# Side-chain changes in a minibinder against a Butyricimonas DUF3168 protein

The site on this DUF3168 domain-containing protein from Butyricimonas posed a problem of mixed chemistry. Aromatic and aliphatic side chains lay among acidic and basic ones, so a binder had to cover nonpolar surface while accommodating charges of both signs. The starting binder, 78 residues long, approached it with two helices and an N-terminal loop.

Target sequence: MRTEKAIAGIFNGVVNAYNMVSSVESLPYAVFQVSENPVSSKDGVYRYDCSVVINIVAGNFDECKDISDRVMKNLLSLREDDLSVTNLTGFGETDGDIYMRKIECLIIEFV

Starting binder: SRPRLSDEELERLADALEAWFRRRVRRADSDEEAERLARIYLMELRRMWGQATEPRAQARIRRAREVVERVLAEWRRQ

Predicted complex (target, then binder):
């Protein structure tokens, strides 16, 4: 199962999320990016190292923090047998009246 | 220049790797394929062992290594 599909699902019931770019006009929302890097043996690709970046944007601190906490929980709770979430970090910032949180991780996917 | 994995992350990786190994061996249709999957599995465990610093992660990796003979024996009985 592809990491991108699993990531798209972690936002269900939490926040509207968009792959790569957002065309949304209202807060809150999330934008996610997944970059897949193959790892091979002599018999071909057996795993992907997937870099994941999630940007959460909201109109207030509490909302942004709540959404971020729920998203990180869903990441750590992924139950796909062949996916492992590693190097999970998150940090927050503000830009004027907008609150943002960036979540980064590496997901290891076995083929 | 990937960051090294924490011991907790190593435990979760071992869980995913073992699940993958069991699933792939179950679908194997030859001794050669099952043994190839075991070689990949053991290679990954060896790399993880080099990163493990705490007894809990070390024990989990050791337990994952011990699974190989049992999984292969079960496969051969089918």
């Amino acid at each position: 199962m592809r990491t991108e599909k699993a990531i798209a699902g972690i936002f269900n019931g939490v926040v509207n999320a968009y792959n790569m770019v957002s065309s949304v006009e209202s807060l809150p929302y999330a934008v996610f990016q997944v970059s897949e890097n193959p790892v091979s043996s002599k018999d071909g690709v057996y795993r992907y190292d997937c870099s994941v970046v999630i940007n959460i944007v909201a109109g207030n601190f509490d909302e942004c923090k709540d959404i971020s906490d729920r998203v990180m929980k869903n990441l750590l709770s992924l139950r796909e047998d062949d996916l492992s979430v590693t190097n999970l970090t998150g940090f927050g910032e503000t830009d004027g009246d907008i609150y943002m949180r960036k979540i980064e991780c590496l997901i290891i996917e076995f083929v | 220049s990937r960051p090294r994995l924490s011991d907790e992350e190593l435990e979760r990786l071992a869980d995913a790797l073992e699940a993958w190994f069991r699933r792939r061996v179950r679908r194997a249709d030859s001794d050669e394929e099952a043994e190839r999957l075991a070689r990949i599995y053991l290679m990954e465990l060896r790399r993880m062992w080099g990163q493990a610093t705490e007894p809990r992660a070390q024990a989990r990796i050791r337990r994952a290594r011990e699974v190989v003979e049992r999984v292969l024996a079960e496969w051969r009985r089918q």

All structures and binding effects described here were predicted, and none was measured. Each design made one change to the parent sequence, meaning the best binder up to that point.

## 1. R36K

The binder's R36, in helix 2, rested against D43 in a target loop. With R36K, predicted binding was unchanged relative to the parent sequence. Lysine kept both the positive charge and the contact, so the guanidinium group appeared dispensable. The change was not kept.

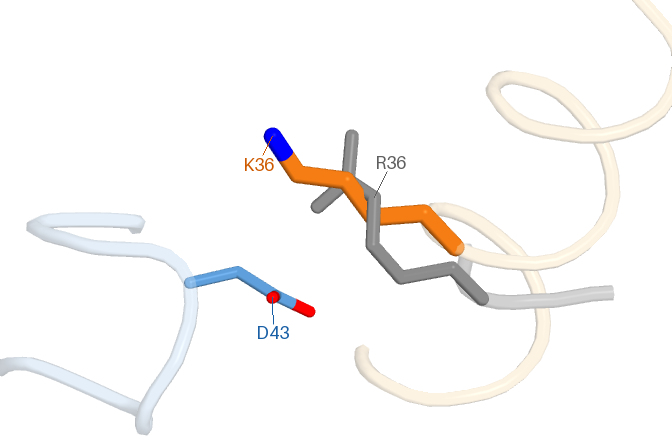
R36K beside target D43, with the old side chain in gray, the new one in orange and the target in blue. These views use one predicted model apiece and draw its polar contacts as dashes; the discussion ignores those that don't recur across predictions.

## 2. R23H

In helix 1, the binder's R23 formed a salt bridge with target D82. The R23H form was predicted to perform on a par with the parent sequence and was set aside. Histidine made no lasting contact, and the binder's R12 now lay near the similarly charged target R79. The lost bridge had apparently contributed little.

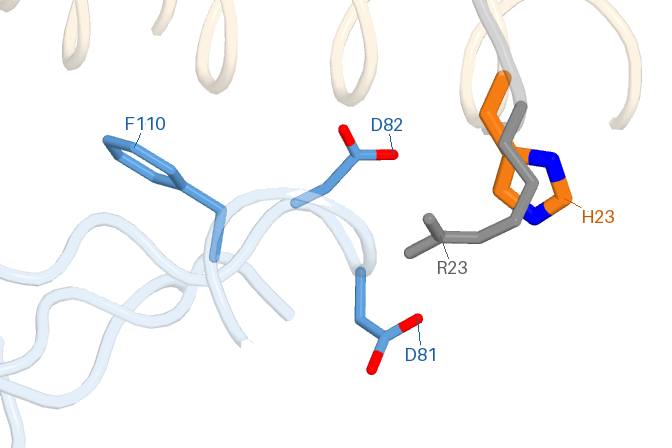
R23H with target D81, D82 and F110.

## 3. R47L

The binder's R47, in helix 2, sat near a target arginine that was also numbered 47. The modelled complex bearing R47L was likely no different in strength from that of the parent sequence, which stayed in place. Leucine removed the charge pairing without finding a partner. Meanwhile, binder R23 came near target R2 and binder P3 left target N87, possibly offsetting any relief.

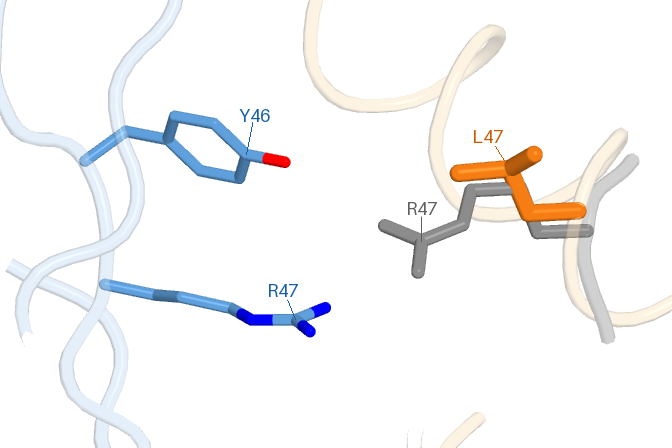
R47L with target Y46 and R47.

## 4. R12H

The binder's R12, in helix 1, hydrogen-bonded to the backbone of target V85. With R12H, predicted binding improved greatly relative to the parent sequence. Histidine lay against target R79 and hydrogen-bonded to it, while binder A16 gained contact with target D82. A compact, mostly neutral ring probably suited the neighboring arginine better than another positive charge did. R12H was carried forward.

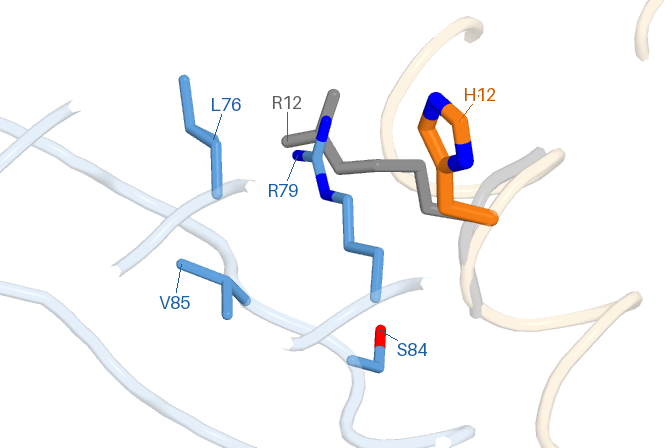
R12H with target L76, R79, S84 and V85.

## 5. W20M

The binder's W20, in helix 1, covered target F110 and V111 and hydrogen-bonded to the V111 backbone. The W20M form was predicted to perform far worse than the parent sequence and was dropped. It could not be placed reliably on the target. Methionine, although hydrophobic, lacked the broad ring and NH donor that presumably anchored tryptophan.

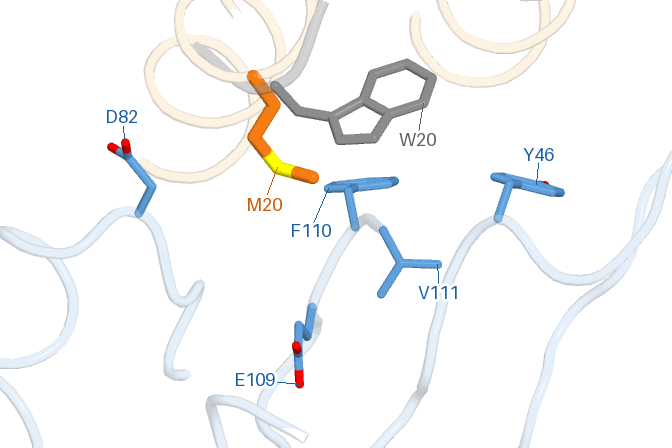
W20M, overlaid on the parent's pose, with target Y46, D82, E109, F110 and V111.

## 6. E44H

The binder's E44, in helix 2, touched target Y46 and F110, hydrogen-bonded to Y46 and formed a salt bridge with target R47. The modelled complex bearing E44H was likely far looser than with the parent sequence, so glutamate stayed. No dependable binding arrangement emerged. Histidine could form hydrogen bonds, but probably could not replace a negative charge beside the arginine.

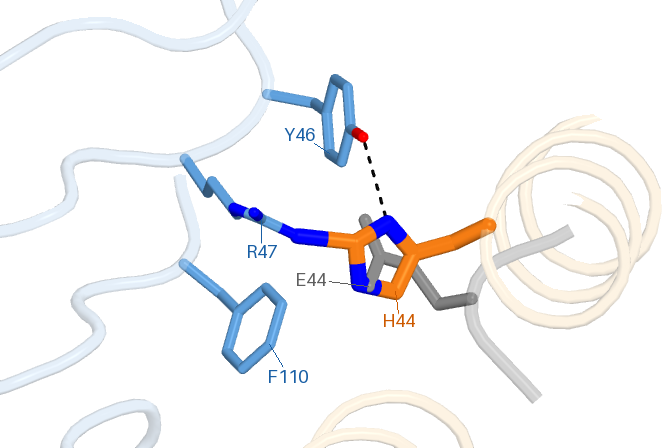
E44H with target Y46, R47 and F110.

## 7. R4Q

In the N-terminal loop, the binder's R4 hydrogen-bonded through its backbone to target N87. R4Q left predicted binding unchanged relative to the parent sequence and was not adopted. Glutamine preserved the bond, as expected for a main-chain interaction.

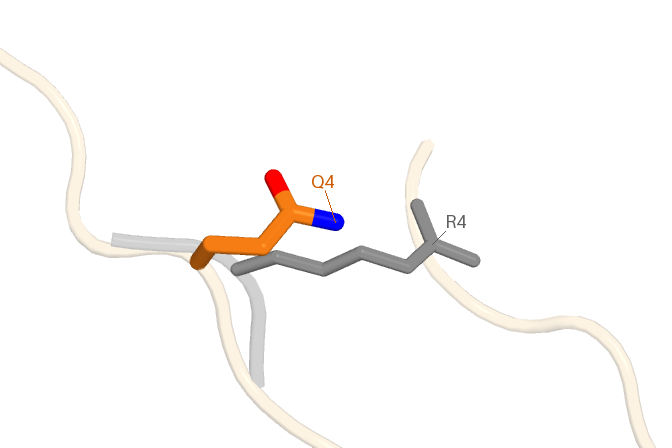
R4Q, with no target residue close enough to draw.

## 8. E8M

The binder's E8, in helix 1, formed a salt bridge with target R79. The E8M form was predicted to perform worse than the parent sequence and was discarded. Methionine made no persistent contact, suggesting that the charge pair had been useful and that a nonpolar chain offered nothing in exchange.

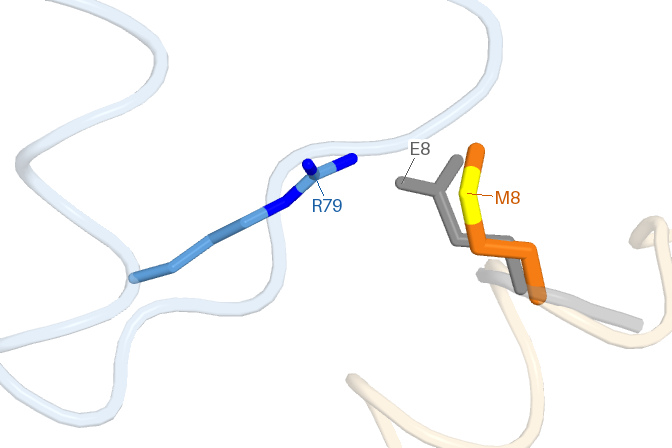
E8M with target R79.

## 9. E44R

This change reversed the charge of binder E44, the partner of target Y46, R47 and F110. The modelled complex bearing E44R was likely much looser than with the parent sequence, and the change was rejected. The binder's position became uncertain. Arginine presumably replaced attraction to target R47 with repulsion and could not accept a hydrogen bond from Y46.

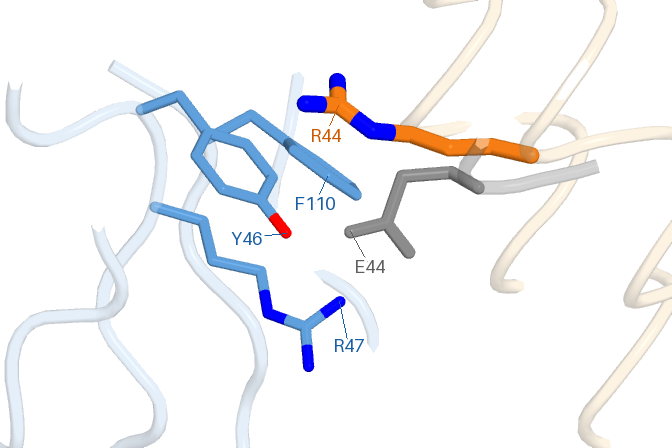
E44R with target Y46, R47 and F110.

## 10. R4S

Serine offered a much shorter side chain at binder R4, whose backbone bonded to target N87. Predicted binding with R4S was level with that of the parent sequence, which was retained. The bond survived again, so neither length nor charge seemed important here.

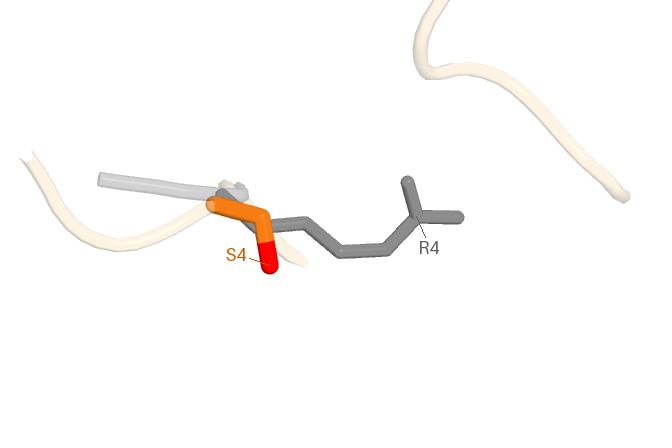
R4S, with no target residue within drawing range.

## 11. R47H

The binder's R47 still faced the positive charge of target R47. The R47H form was predicted to perform better than the parent sequence and was carried forward with R12H. Histidine made no lasting contact, so reduced repulsion was a plausible contributor. However, leucine had also removed the charge, without benefit, before R12H was present. The contacts did not explain that difference.

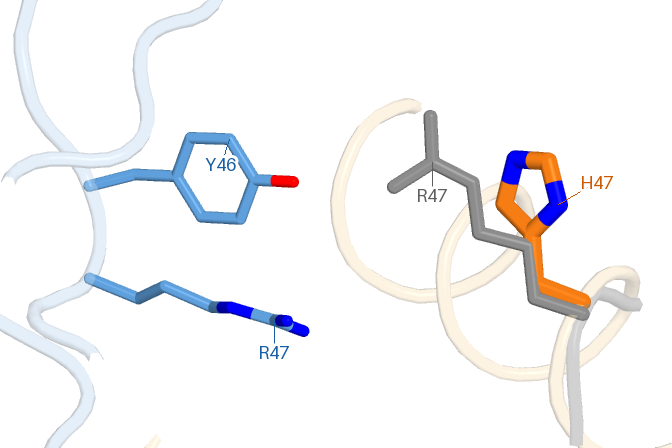
R47H with target Y46 and R47.

## 12. L5V

The binder's L5, in the N-terminal loop, leaned on T86 in a target strand. The modelled complex bearing L5V was likely looser than with the parent sequence, so leucine stayed. Valine still touched T86, although its shorter, beta-branched side chain may have fitted less snugly.

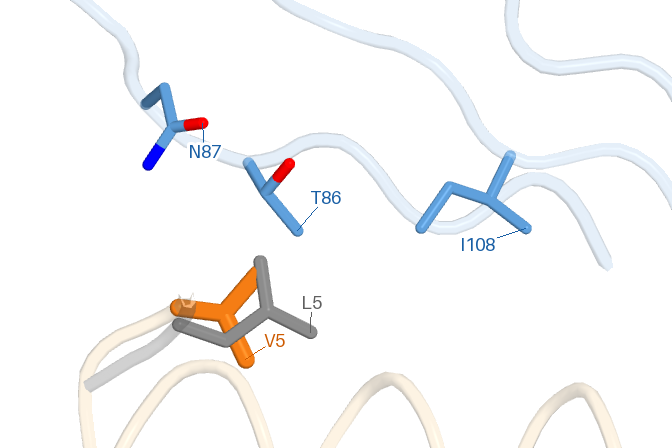
L5V with target T86, N87 and I108.

## 13. W20F

Phenylalanine kept an aromatic ring at binder W20, which contacted target F110 and V111 and bonded to the V111 backbone. W20F sharply weakened predicted binding relative to the parent sequence and was dropped. The ring still touched both residues, but the hydrogen bond was gone. In helix 2, binder M43 lost target Y46 and E44 lost F110, while binder Y41 gained F110. Tryptophan's size and NH group probably helped seat both helices.

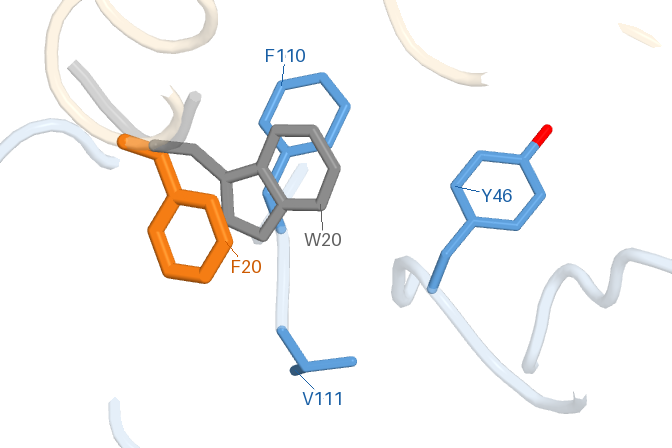
W20F with target Y46, F110 and V111.

## 14. L17W

The binder's L17, in helix 1, lay against target F110. The L17W form was predicted to perform far worse than the parent sequence and was discarded. Tryptophan reached target Y46 and R47 as well as F110, and binder A16 shifted from D82 to F110. Binder L13 lost F110, and W20 no longer rested on V111. The bulky ring apparently gained its contacts by displacing well-fitted neighbors.

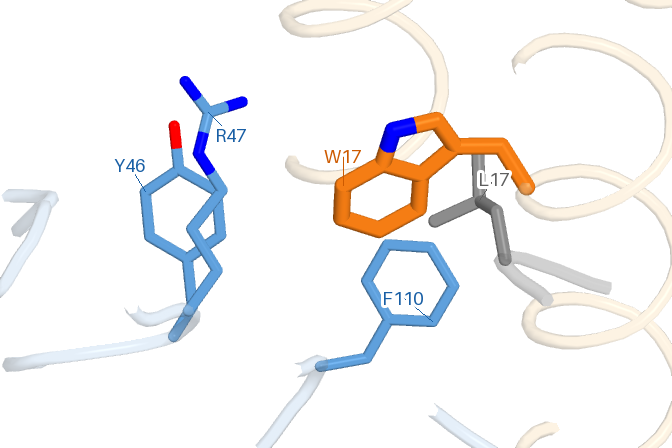
L17W with target Y46, R47 and F110.

## 15. W20E

This change put an acid in place of binder W20, over target F110 and V111. The modelled complex bearing W20E was likely far looser than with the parent sequence, so tryptophan stayed. No credible docking was found. Like methionine and phenylalanine, glutamate lacked a side-chain hydrogen-bond donor, and its charge was probably ill suited to this nonpolar patch.

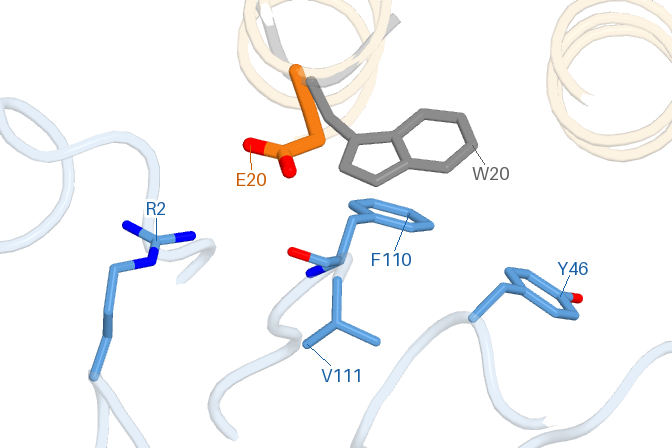
W20E, overlaid on the parent's pose, with target R2, Y46, F110 and V111.

## 16. D15S

The binder's D15, in helix 1, only grazed target D82. D15S left predicted binding unchanged relative to the parent sequence and was not kept. Serine had no regular partner, consistent with a peripheral position where removing an acid mattered little.

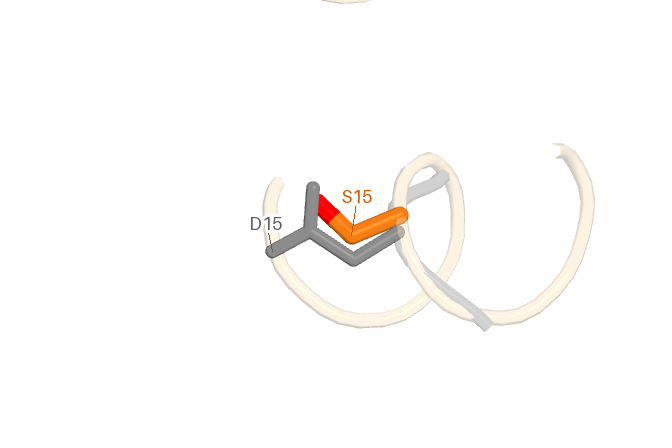
D15S, with no target residue near enough to show.

## 17. R36E

Here the charge was reversed at binder R36, which rested against target D43. The R36E form was predicted to perform better than the parent sequence and joined R12H and R47H. Glutamate lay against target K42, although it also sat near the negative D43. Attraction to K42 may have outweighed that repulsion, which would fit the neutral result for lysine, but no salt bridge was seen.

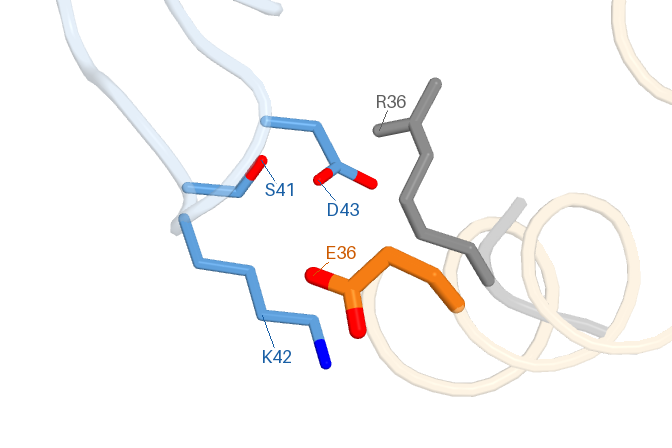
R36E with target S41, K42 and D43.

## 18. E44K

Lysine replaced binder E44, which bonded to target Y46 and R47 and touched F110. The modelled complex bearing E44K was likely much looser than with the parent sequence, and the change was rejected. As with histidine and arginine, no trustworthy placement resulted. All three lacked the carboxylate, making its loss the simplest shared explanation.

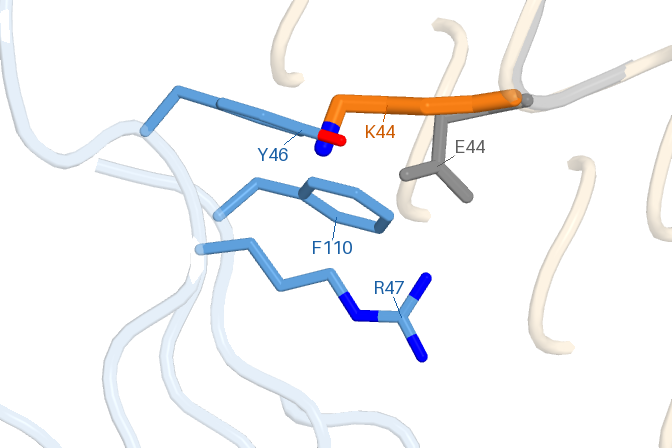
E44K, overlaid on the parent's pose, with target Y46, R47 and F110.

## 19. A19R

The binder's A19, in helix 1, brushed target D82. With A19R, predicted binding was unchanged relative to the parent sequence, so alanine stayed. Arginine lay against D82 and formed a salt bridge, but solvent competition may have cancelled the benefit. Gaining a bridge to D82 thus seemed to matter as little as losing one had with R23H.

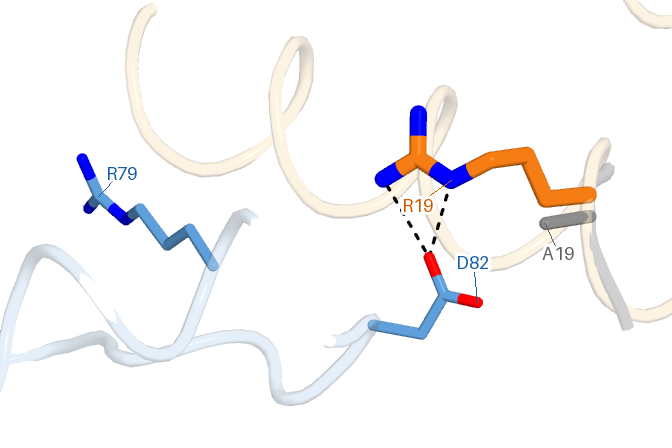
A19R with target R79 and D82.

## What the predictions favored

The best design was R12H+R36E+R47H. It was predicted to bind far better than the starting binder, with a confidently modelled interface.

Final binder: SRPRLSDEELEHLADALEAWFRRRVRRADSDEEAEELARIYLMELRHMWGQATEPRAQARIRRAREVVERVLAEWRRQ

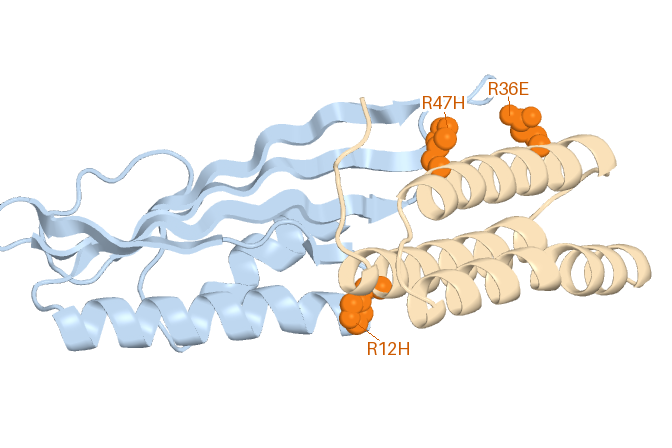
The final complex, with the target in pale blue, the binder in pale orange and the changed side chains as orange spheres.

The predictions favored an interface built around target Y46, R47, F110 and V111. Binder position 20 needed tryptophan, which supplied both a broad ring and a backbone-directed hydrogen bond. Position 44 needed glutamate, among the residues tried, to engage Y46 and R47. Position 17 preferred leucine to a bulkier ring, and position 5 preferred leucine to valine against target T86. Binder L13 and I40 added nonpolar contacts but were never varied.

Around this core, the predictions favored fewer arginines near the target's basic residues: histidine at binder position 12 and glutamate at 8 beside target R79, glutamate at 36 beside K42, and histidine at 47 near target R47. Positions 4, 15, 19 and 23 tolerated the changes tried, and salt bridges to target D82 brought no evident advantage. The changes to avoid were replacing W20, removing the acid at 8 or 44, shortening L5 and crowding position 17.